Student: What is the target, and where does the binder sit?

Tutor: It is a CDI immunity protein domain-containing protein from Bacillales. A nanobody is modelled against a site made of loops, parts of helices and a little strand. All structures and binding outcomes here are computed predictions, not measurements.

Student: The target sequence is: MRIDKNFEDLTAMELYFLYLNEDKFVDALEDFSNMIGYGISEFIGCAFPSEYESWEEGYFGDKGVKFEVEPPAVDENKYEIVKNTDFIDFLEKMTHQYLVSFPLDESKVELLLNKIKTTLC

The starting nanobody is: QWQLVESGGGLVQAGGSLRLSCTASGRIDNDDTFGWYRQTAGNEREWVAFILPERITRYADSVKGRFTISRDNAKNTVYLQMNSLKPEDTAVYYCAREVAEGRKGTFEWYWGQGTPVTVSS

In silico complex, binder last:
């Protein structure tokens, strides 16, 4: 996806979407609609709280969406837990960008986006 | 079938250039992550370059500005153009491909056999 900022200034969430190919955007939305992070590579991923039990190494609490980008995809580890509202706001921006390129997918994408919003908010 | 065949290695004078090729046995596209690694005797493999989704390229500091990774999907081939070669670039160079394995977030790396590069002073 396209992010209109310098690479070095990107957050982990912005880096994740920079690396997300448009061809995989709908696949990612399908996973998000089931509260499953979509893995781009072993260095670039996201996760929802429901994917972890409290004793697991990846556990980060019960709130937010975790984004993580590791070398060599970035010079140094970038990690953040993004509030659900901020994640949804950014996802809406990425959805609008996607639909400029793929307008025929509007109904499918809006259905998935609404499912994500209903679950997270 | 995830087979990778490297070629283009050899002996070159310091300051010279080589172009390594990595031909995949299966179809490649912009969603694939490919990398080049190198290894000297008695050491672990060292990352050199990646071409990630969205054709984003990343380089190790030791090669930045001198090496260029690229891909030709029509030929199922990834290239490493190596310029301004130094004796410390002497190594066996390996191509690698990251492939998703079944479960979400599971990735497997496939490696070629390697192509030796010797840079004489």
């Amino acid at each position: 996806m396209r992010i209109d900022k310098n690479f070095e200034d990107l957050t982990a969430m912005e880096l994740y979407f920079l690396y997300l190919n448009e061809d995989k955007f709908v696949d990612a939305l399908e996973d998000f609609s089931n509260m499953i992070g979509y893995g781009i590579s072993e260095f670039i991923g996201c996760a929802f709280p429901s994917e972890y039990e409290s004793w697991e190494e990846g556990y980060f609490g019960d709130k937010g969406v975790k984004f993580e980008v590791e070398p060599p995809a970035v010079d140094e580890n970038k990690y953040e837990i993004v509030k659900n509202t901020d994640f949804i706001d950014f996802l809406e921006k990425m959805t609008h960008q996607y639909l400029v390129s793929f307008p025929l997918d509007e109904s499918k994408v809006e259905l998935l986006l609404n499912k994500i919003k209903t679950t997270l908010c | 079938q995830w087979q990778l065949v490297e070629s283009g290695g050899g002996l070159v004078q310091a300051g010279g250039s080589l172009r390594l090729s990595c031909t995949a046995s299966g179809r490649i596209d912009n969603d694939d992550t490919f990398g080049w690694y190198r290894q000297t005797a008695g050491n672990e493999r060292e990352w050199v370059a990646f071409i990630l989704p969205e054709r984003i390229t990343r380089y190790a500091d030791s090669v930045k500005g001198r090496f260029t990774i690229s891909r030709d999907n029509a030929k199922n081939t990834v290239y490493l153009q190596m310029n301004s070669l130094k004796p410390e670039d002497t190594a066996v160079y390996y191509c690698a491909r990251e492939v998703a394995e079944g479960r979400k977030g599971t990735f497997e790396w496939y490696w070629g056999q390697g192509t030796p590069v010797t840079v004489s002073s």

Numbering is sequential along each chain, with no antibody scheme. What does Leu52→Lys + Arg58→Tyr do in the binder's CDR2?

Tutor: Leu52 rests on target Tyr19. Arg58 touches target Ala73 and Val74, hydrogen-bonds to the Pro72 backbone and forms a salt bridge with Asp75. The pair is predicted to be severely damaging, leaving no reliable pose. A charge on a nonpolar patch or the loss of arginine's bonds could be responsible.

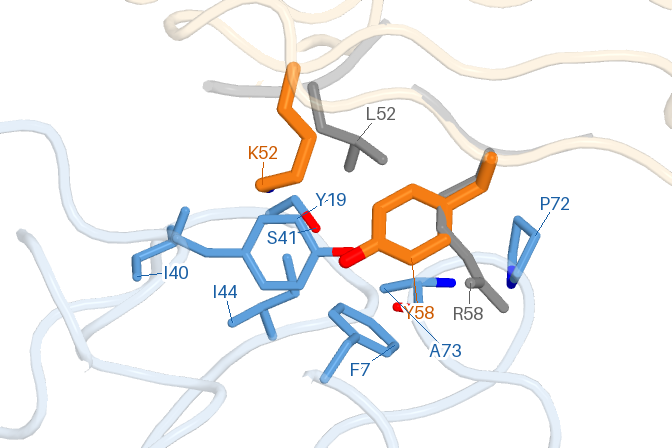
Leu52→Lys + Arg58→Tyr overlaid on the earlier pose near Tyr19 and Pro72, with old side chains gray, new ones orange and target residues blue. Dashes in these pictures mark polar contacts in a single prediction; the discussion ignores those that don't recur across predictions.

Student: What about Phe50→Leu + Phe107→Val?

Tutor: Phe50 in CDR2 meets target Phe43 and Pro72, while Phe107 in CDR3 lies along target Gly39 through Glu42. The variant comes out far behind the start, with no dependable placement. Smaller side chains probably cannot cover what the rings do.

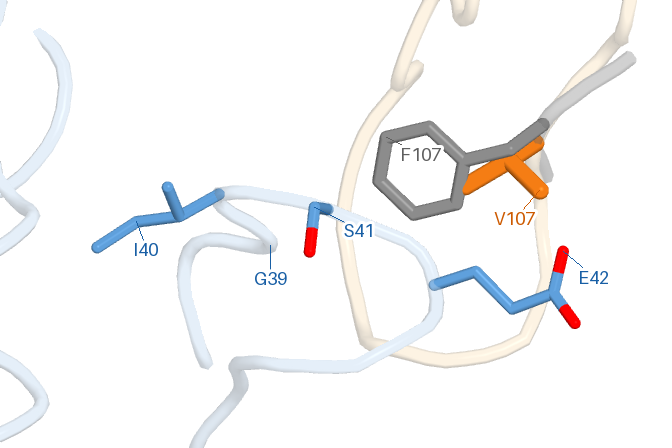
Phe107→Val beside target Gly39 through Glu42.

Student: And Glu54→Met, in CDR2?

Tutor: Glu54 touches and hydrogen-bonds to target Asn21. The substitution is predicted to boost binding greatly, giving a new running best. Methionine spreads across target Tyr19, Leu20 and Asn21, suggesting that nonpolar coverage is worth more here than the hydrogen bond.

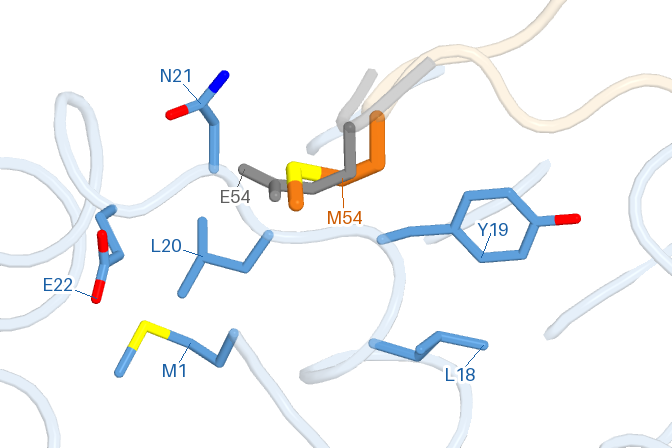
Glu54→Met beside target Tyr19, Leu20 and Asn21.

Student: Keeping Met54, how does Ile56→Phe + Lys104→Phe fare?

Tutor: Ile56 in CDR2 contacts target Leu18 and Tyr19; Lys104 in CDR3 has no consistent target partner. The pair underperforms in silico. Phe56 reaches the same residues and Phe104 finds no lasting contact, so the contacts leave the decline unexplained.

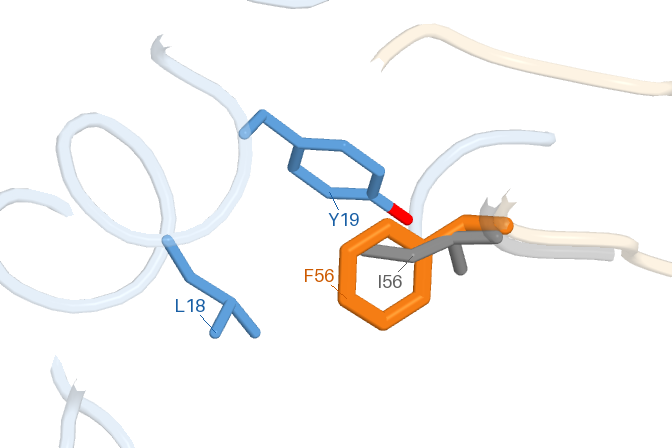
Ile56→Phe beside target Leu18 and Tyr19.

Student: What happens with Asp31→Ser, in CDR1?

Tutor: Asp31 hydrogen-bonds to target Asn21 and sits near the similarly charged Asp23. Serine is disfavored by the calculation, although it keeps the bond. Binder Asp29 now approaches target Asp23, so the repulsion may simply be relocated.

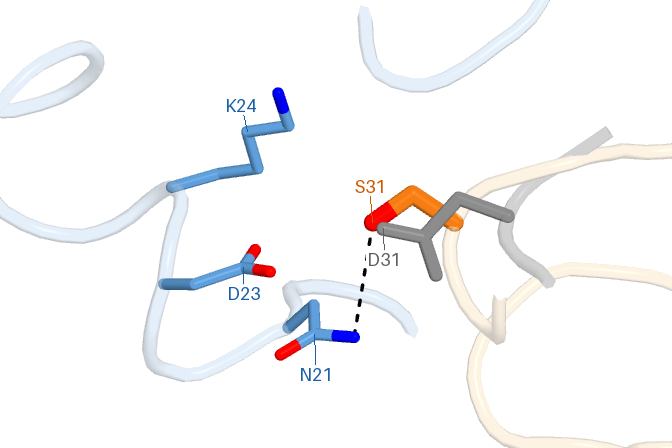
Asp31→Ser beside target Asn21, Asp23 and Lys24.

Student: And Asp31→Ser + Arg103→Val?

Tutor: Asp31 again starts bonded to target Asn21, while Arg103 in CDR3 has no stable target contact. This pair falls far behind the running best in the prediction, without a trustworthy pose. The drop exceeds that for serine alone, which suggests an indirect role for Arg103, perhaps in loop shape.

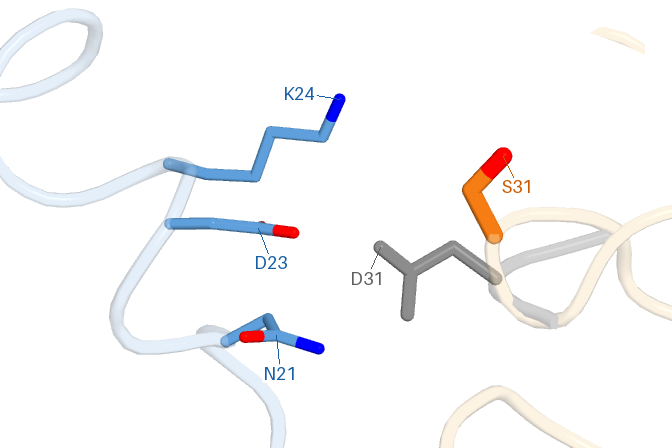
Asp31→Ser overlaid on the earlier pose near target Asn21, Asp23 and Lys24.

Student: What does Leu52→Val + Met54→Ser do?

Tutor: Leu52 now touches target Tyr19 and Ala73, and Met54 covers Tyr19 through Asn21. The pair is predicted to diminish binding. Val52 retains only Tyr19; Ser54 bonds to that residue's backbone and touches Asn21, but misses Leu20. Binder Phe50 also loses target Phe43. Reduced nonpolar coverage is a likely cost.

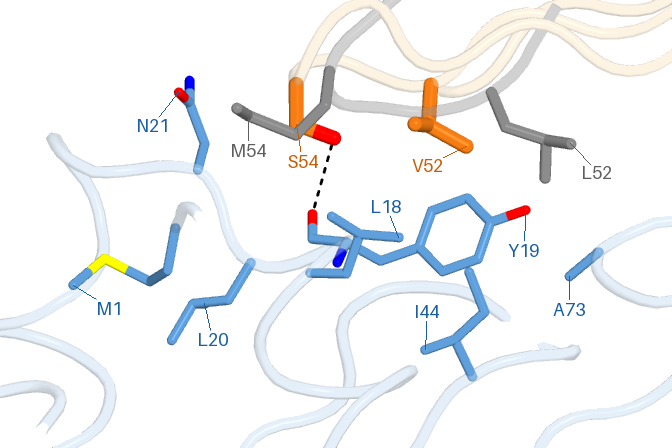
Leu52→Val + Met54→Ser near target Tyr19, Asn21 and Ala73.

Student: How about Arg58→Asn + Gly105→Asn?

Tutor: Arg58 lies against target Phe7 and Pro72 through Val74, bonding to the Pro72 backbone and pairing with Asp75. Gly105 in CDR3 has no regular partner. The variant outperforms in silico and becomes the running best. Asn58 keeps the backbone bond and hydrogen-bonds to Asp75, while Asn105 bonds to the backbone of target Gly39. Short amides seem to suit these polar groups, though neither substitution can be credited alone.

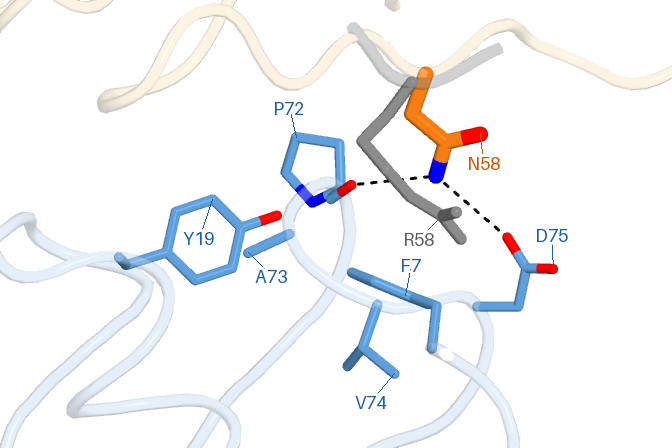
Arg58→Asn beside target Phe7 and Pro72 through Asp75.

Student: With both asparagines carried forward, what about Leu52→Gln + Asn58→Phe?

Tutor: Here Leu52 touches target Ala73, and Asn58 bonds to Pro72 and Asp75. The calculation strongly disfavors the pair and settles on no clear pose. A phenyl ring cannot supply those bonds, and glutamine may be too polar for its surroundings.

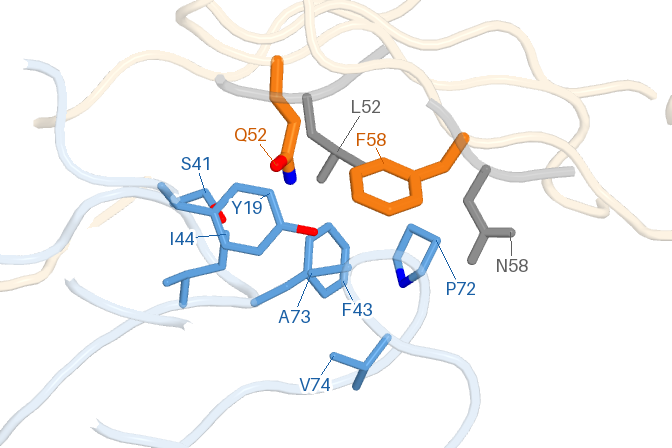
Leu52→Gln + Asn58→Phe near target Tyr19, Pro72 and Ala73.

Student: And Phe50→Met + Met54→Ile?

Tutor: Phe50 sits against target Phe43 and Pro72, and Met54 against Tyr19 and Asn21. This round comes out behind in the prediction. Met50 keeps the same partners, while Ile54 trades Asn21 for Leu18. Both remain nonpolar, so shape may matter, through either the missing ring or the added branch.

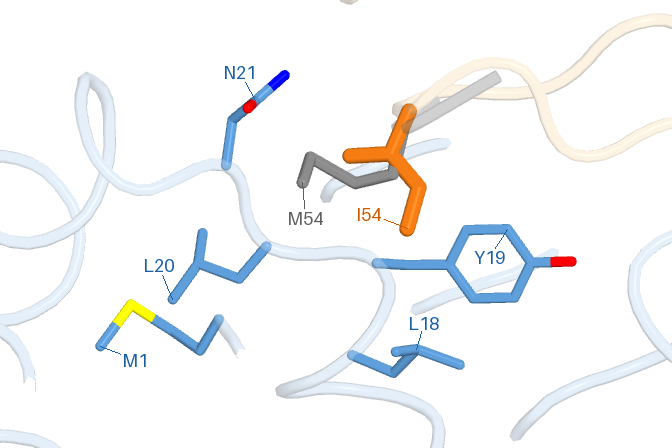
Met54→Ile beside target Leu18 through Asn21.

Student: What comes of Pro53→Val + Asn58→Tyr?

Tutor: Pro53 in CDR2 touches target Tyr19 and Ile40, and Asn58 has its bonds to Pro72 and Asp75. The pair is predicted to be highly damaging, with the placement left uncertain. Proline may brace the loop, or tyrosine may fit poorly. Each variant so far with a ring at 58 fares badly, but always alongside another substitution.

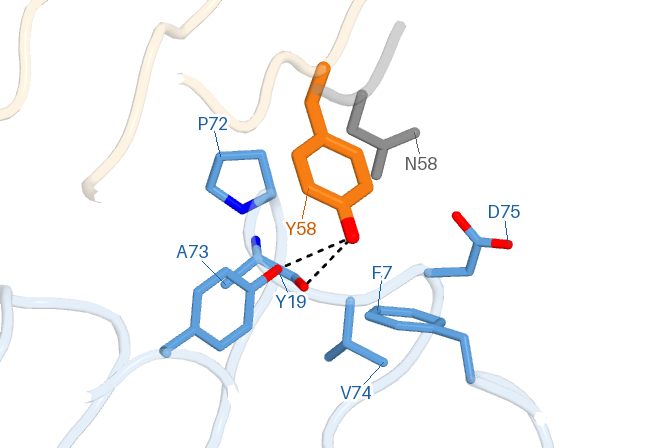
Asn58→Tyr beside target Pro72 through Asp75.

Student: What does Asp31→Ser do in the present running best?

Tutor: Asp31 touches and hydrogen-bonds to target Asn21. This time serine is predicted to be tolerated, finishing about level, and the running best keeps Asp31. The bond again survives. The effect apparently depends on the surrounding design, though the contacts do not settle why.

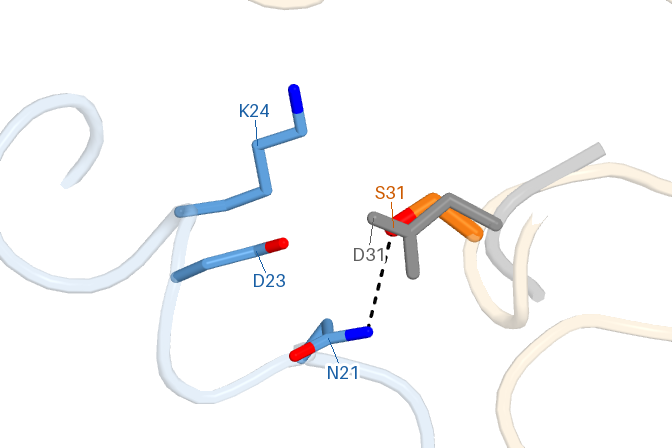
Asp31→Ser near target Asn21, Asp23 and Lys24.

Student: And Asn105→Asp + Phe107→Glu?

Tutor: Asn105 bonds to the target's Gly39 backbone, and Phe107 covers Gly39 through Glu42. The pair is predicted to diminish binding sharply, and no convincing pose emerges. It removes the ring and adds negative charges that target Glu42 could repel.

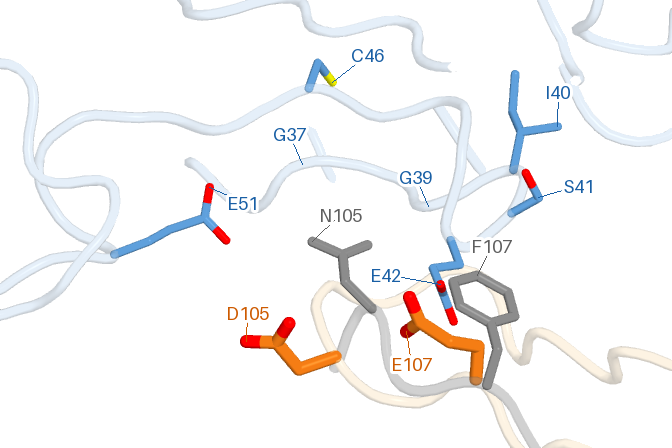
Asn105→Asp + Phe107→Glu near target Gly39, Glu42 and Glu51.

Student: What about Asn105→Lys + Phe107→Asn?

Tutor: The starting contacts are the same Gly39 bond and ring coverage. This variant also underperforms heavily in silico. Lys105 only grazes target Glu51, and Asn107 scarcely reaches Glu42. No acid is added here, so losing the original contacts may be enough to explain both rounds.

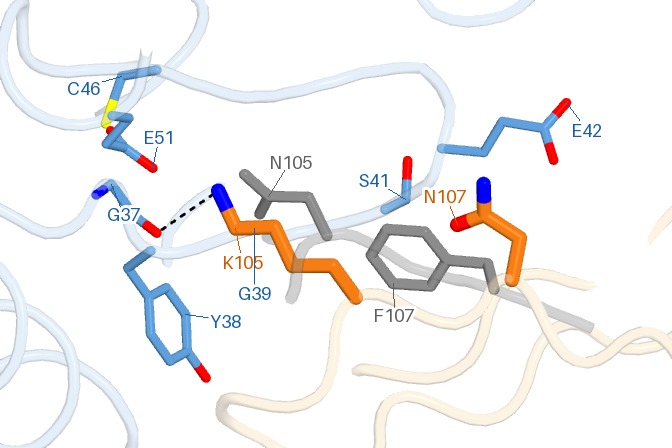
Asn105→Lys + Phe107→Asn near target Gly39, Glu42 and Glu51.

Student: How does Leu52→Val + Trp109→Met fare?

Tutor: Leu52 contacts target Ala73. Trp109 in CDR3 hydrogen-bonds to target Glu42 and leans on Phe43. The pair comes out far behind in the prediction. Val52 shifts to target Tyr19, Met109 merely brushes Glu42, and binder Pro53 loses its contacts. Methionine lacks tryptophan's broad ring and hydrogen-bond donor, which probably contributes.

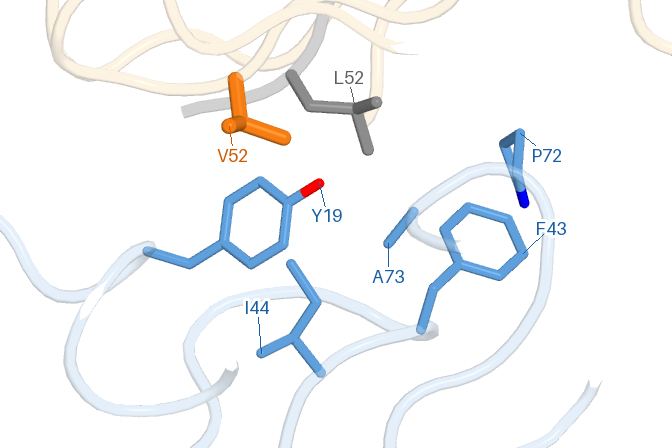
Leu52→Val near target Tyr19, Phe43 and Ala73.

Student: And Leu52→Phe + Glu101→Gly?

Tutor: Leu52 reaches only target Ala73, and Glu101 in CDR3 has no persistent target contact. The pair is predicted to be advantageous and becomes the running best. Phe52 nestles among target Tyr19, Phe43, Ile44, Pro72 and Ala73. Binder Met54 regains target Leu20, although Pro53 loses its contacts. The ring plausibly fills a nonpolar hollow, but glycine may also help by removing charge or freeing its loop.

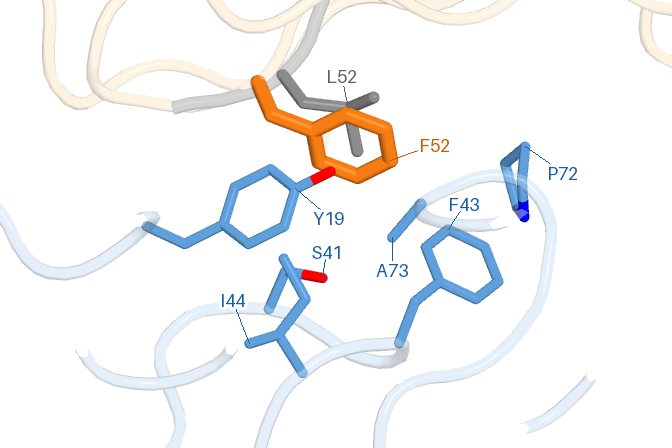
Leu52→Phe among target Tyr19, Phe43, Ile44, Pro72 and Ala73.

Student: Which design ranks highest overall?

Tutor: The one carrying Leu52→Phe + Glu54→Met + Arg58→Asn + Glu101→Gly + Gly105→Asn. It comes out far ahead of the start, with a confidently predicted interface.

Its sequence is: QWQLVESGGGLVQAGGSLRLSCTASGRIDNDDTFGWYRQTAGNEREWVAFIFPMRITNYADSVKGRFTISRDNAKNTVYLQMNSLKPEDTAVYYCAREVAGGRKNTFEWYWGQGTPVTVSS

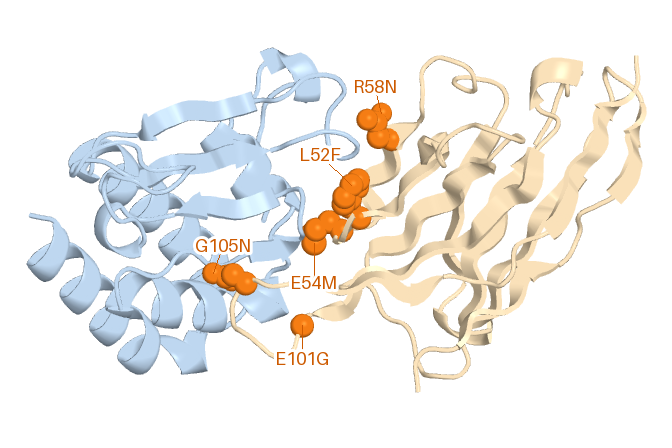
The whole final complex, with the target pale blue, the binder pale orange and side chains that differ from the start as orange spheres.

Student: So what does this target want from a binder?

Tutor: The predictions favor a nonpolar CDR2 face, with phenylalanines at 50 and 52 against target Phe43 and Pro72, and Met54 and Ile56 around target Tyr19. Methionine at 54 is the only gain isolated by a single substitution. Nearby, they favor short amides at 58 and 105 that bond to the target backbone, Phe107 along target Gly39 through Glu42, and Trp109 engaging Glu42 and Phe43.

They disfavor variants with small or polar residues at 52 or 107, rings at 58, glutamate, serine or isoleucine at 54, or no ring at 50 or 109. Most of those warnings rest on paired substitutions, so each position's share remains an inference.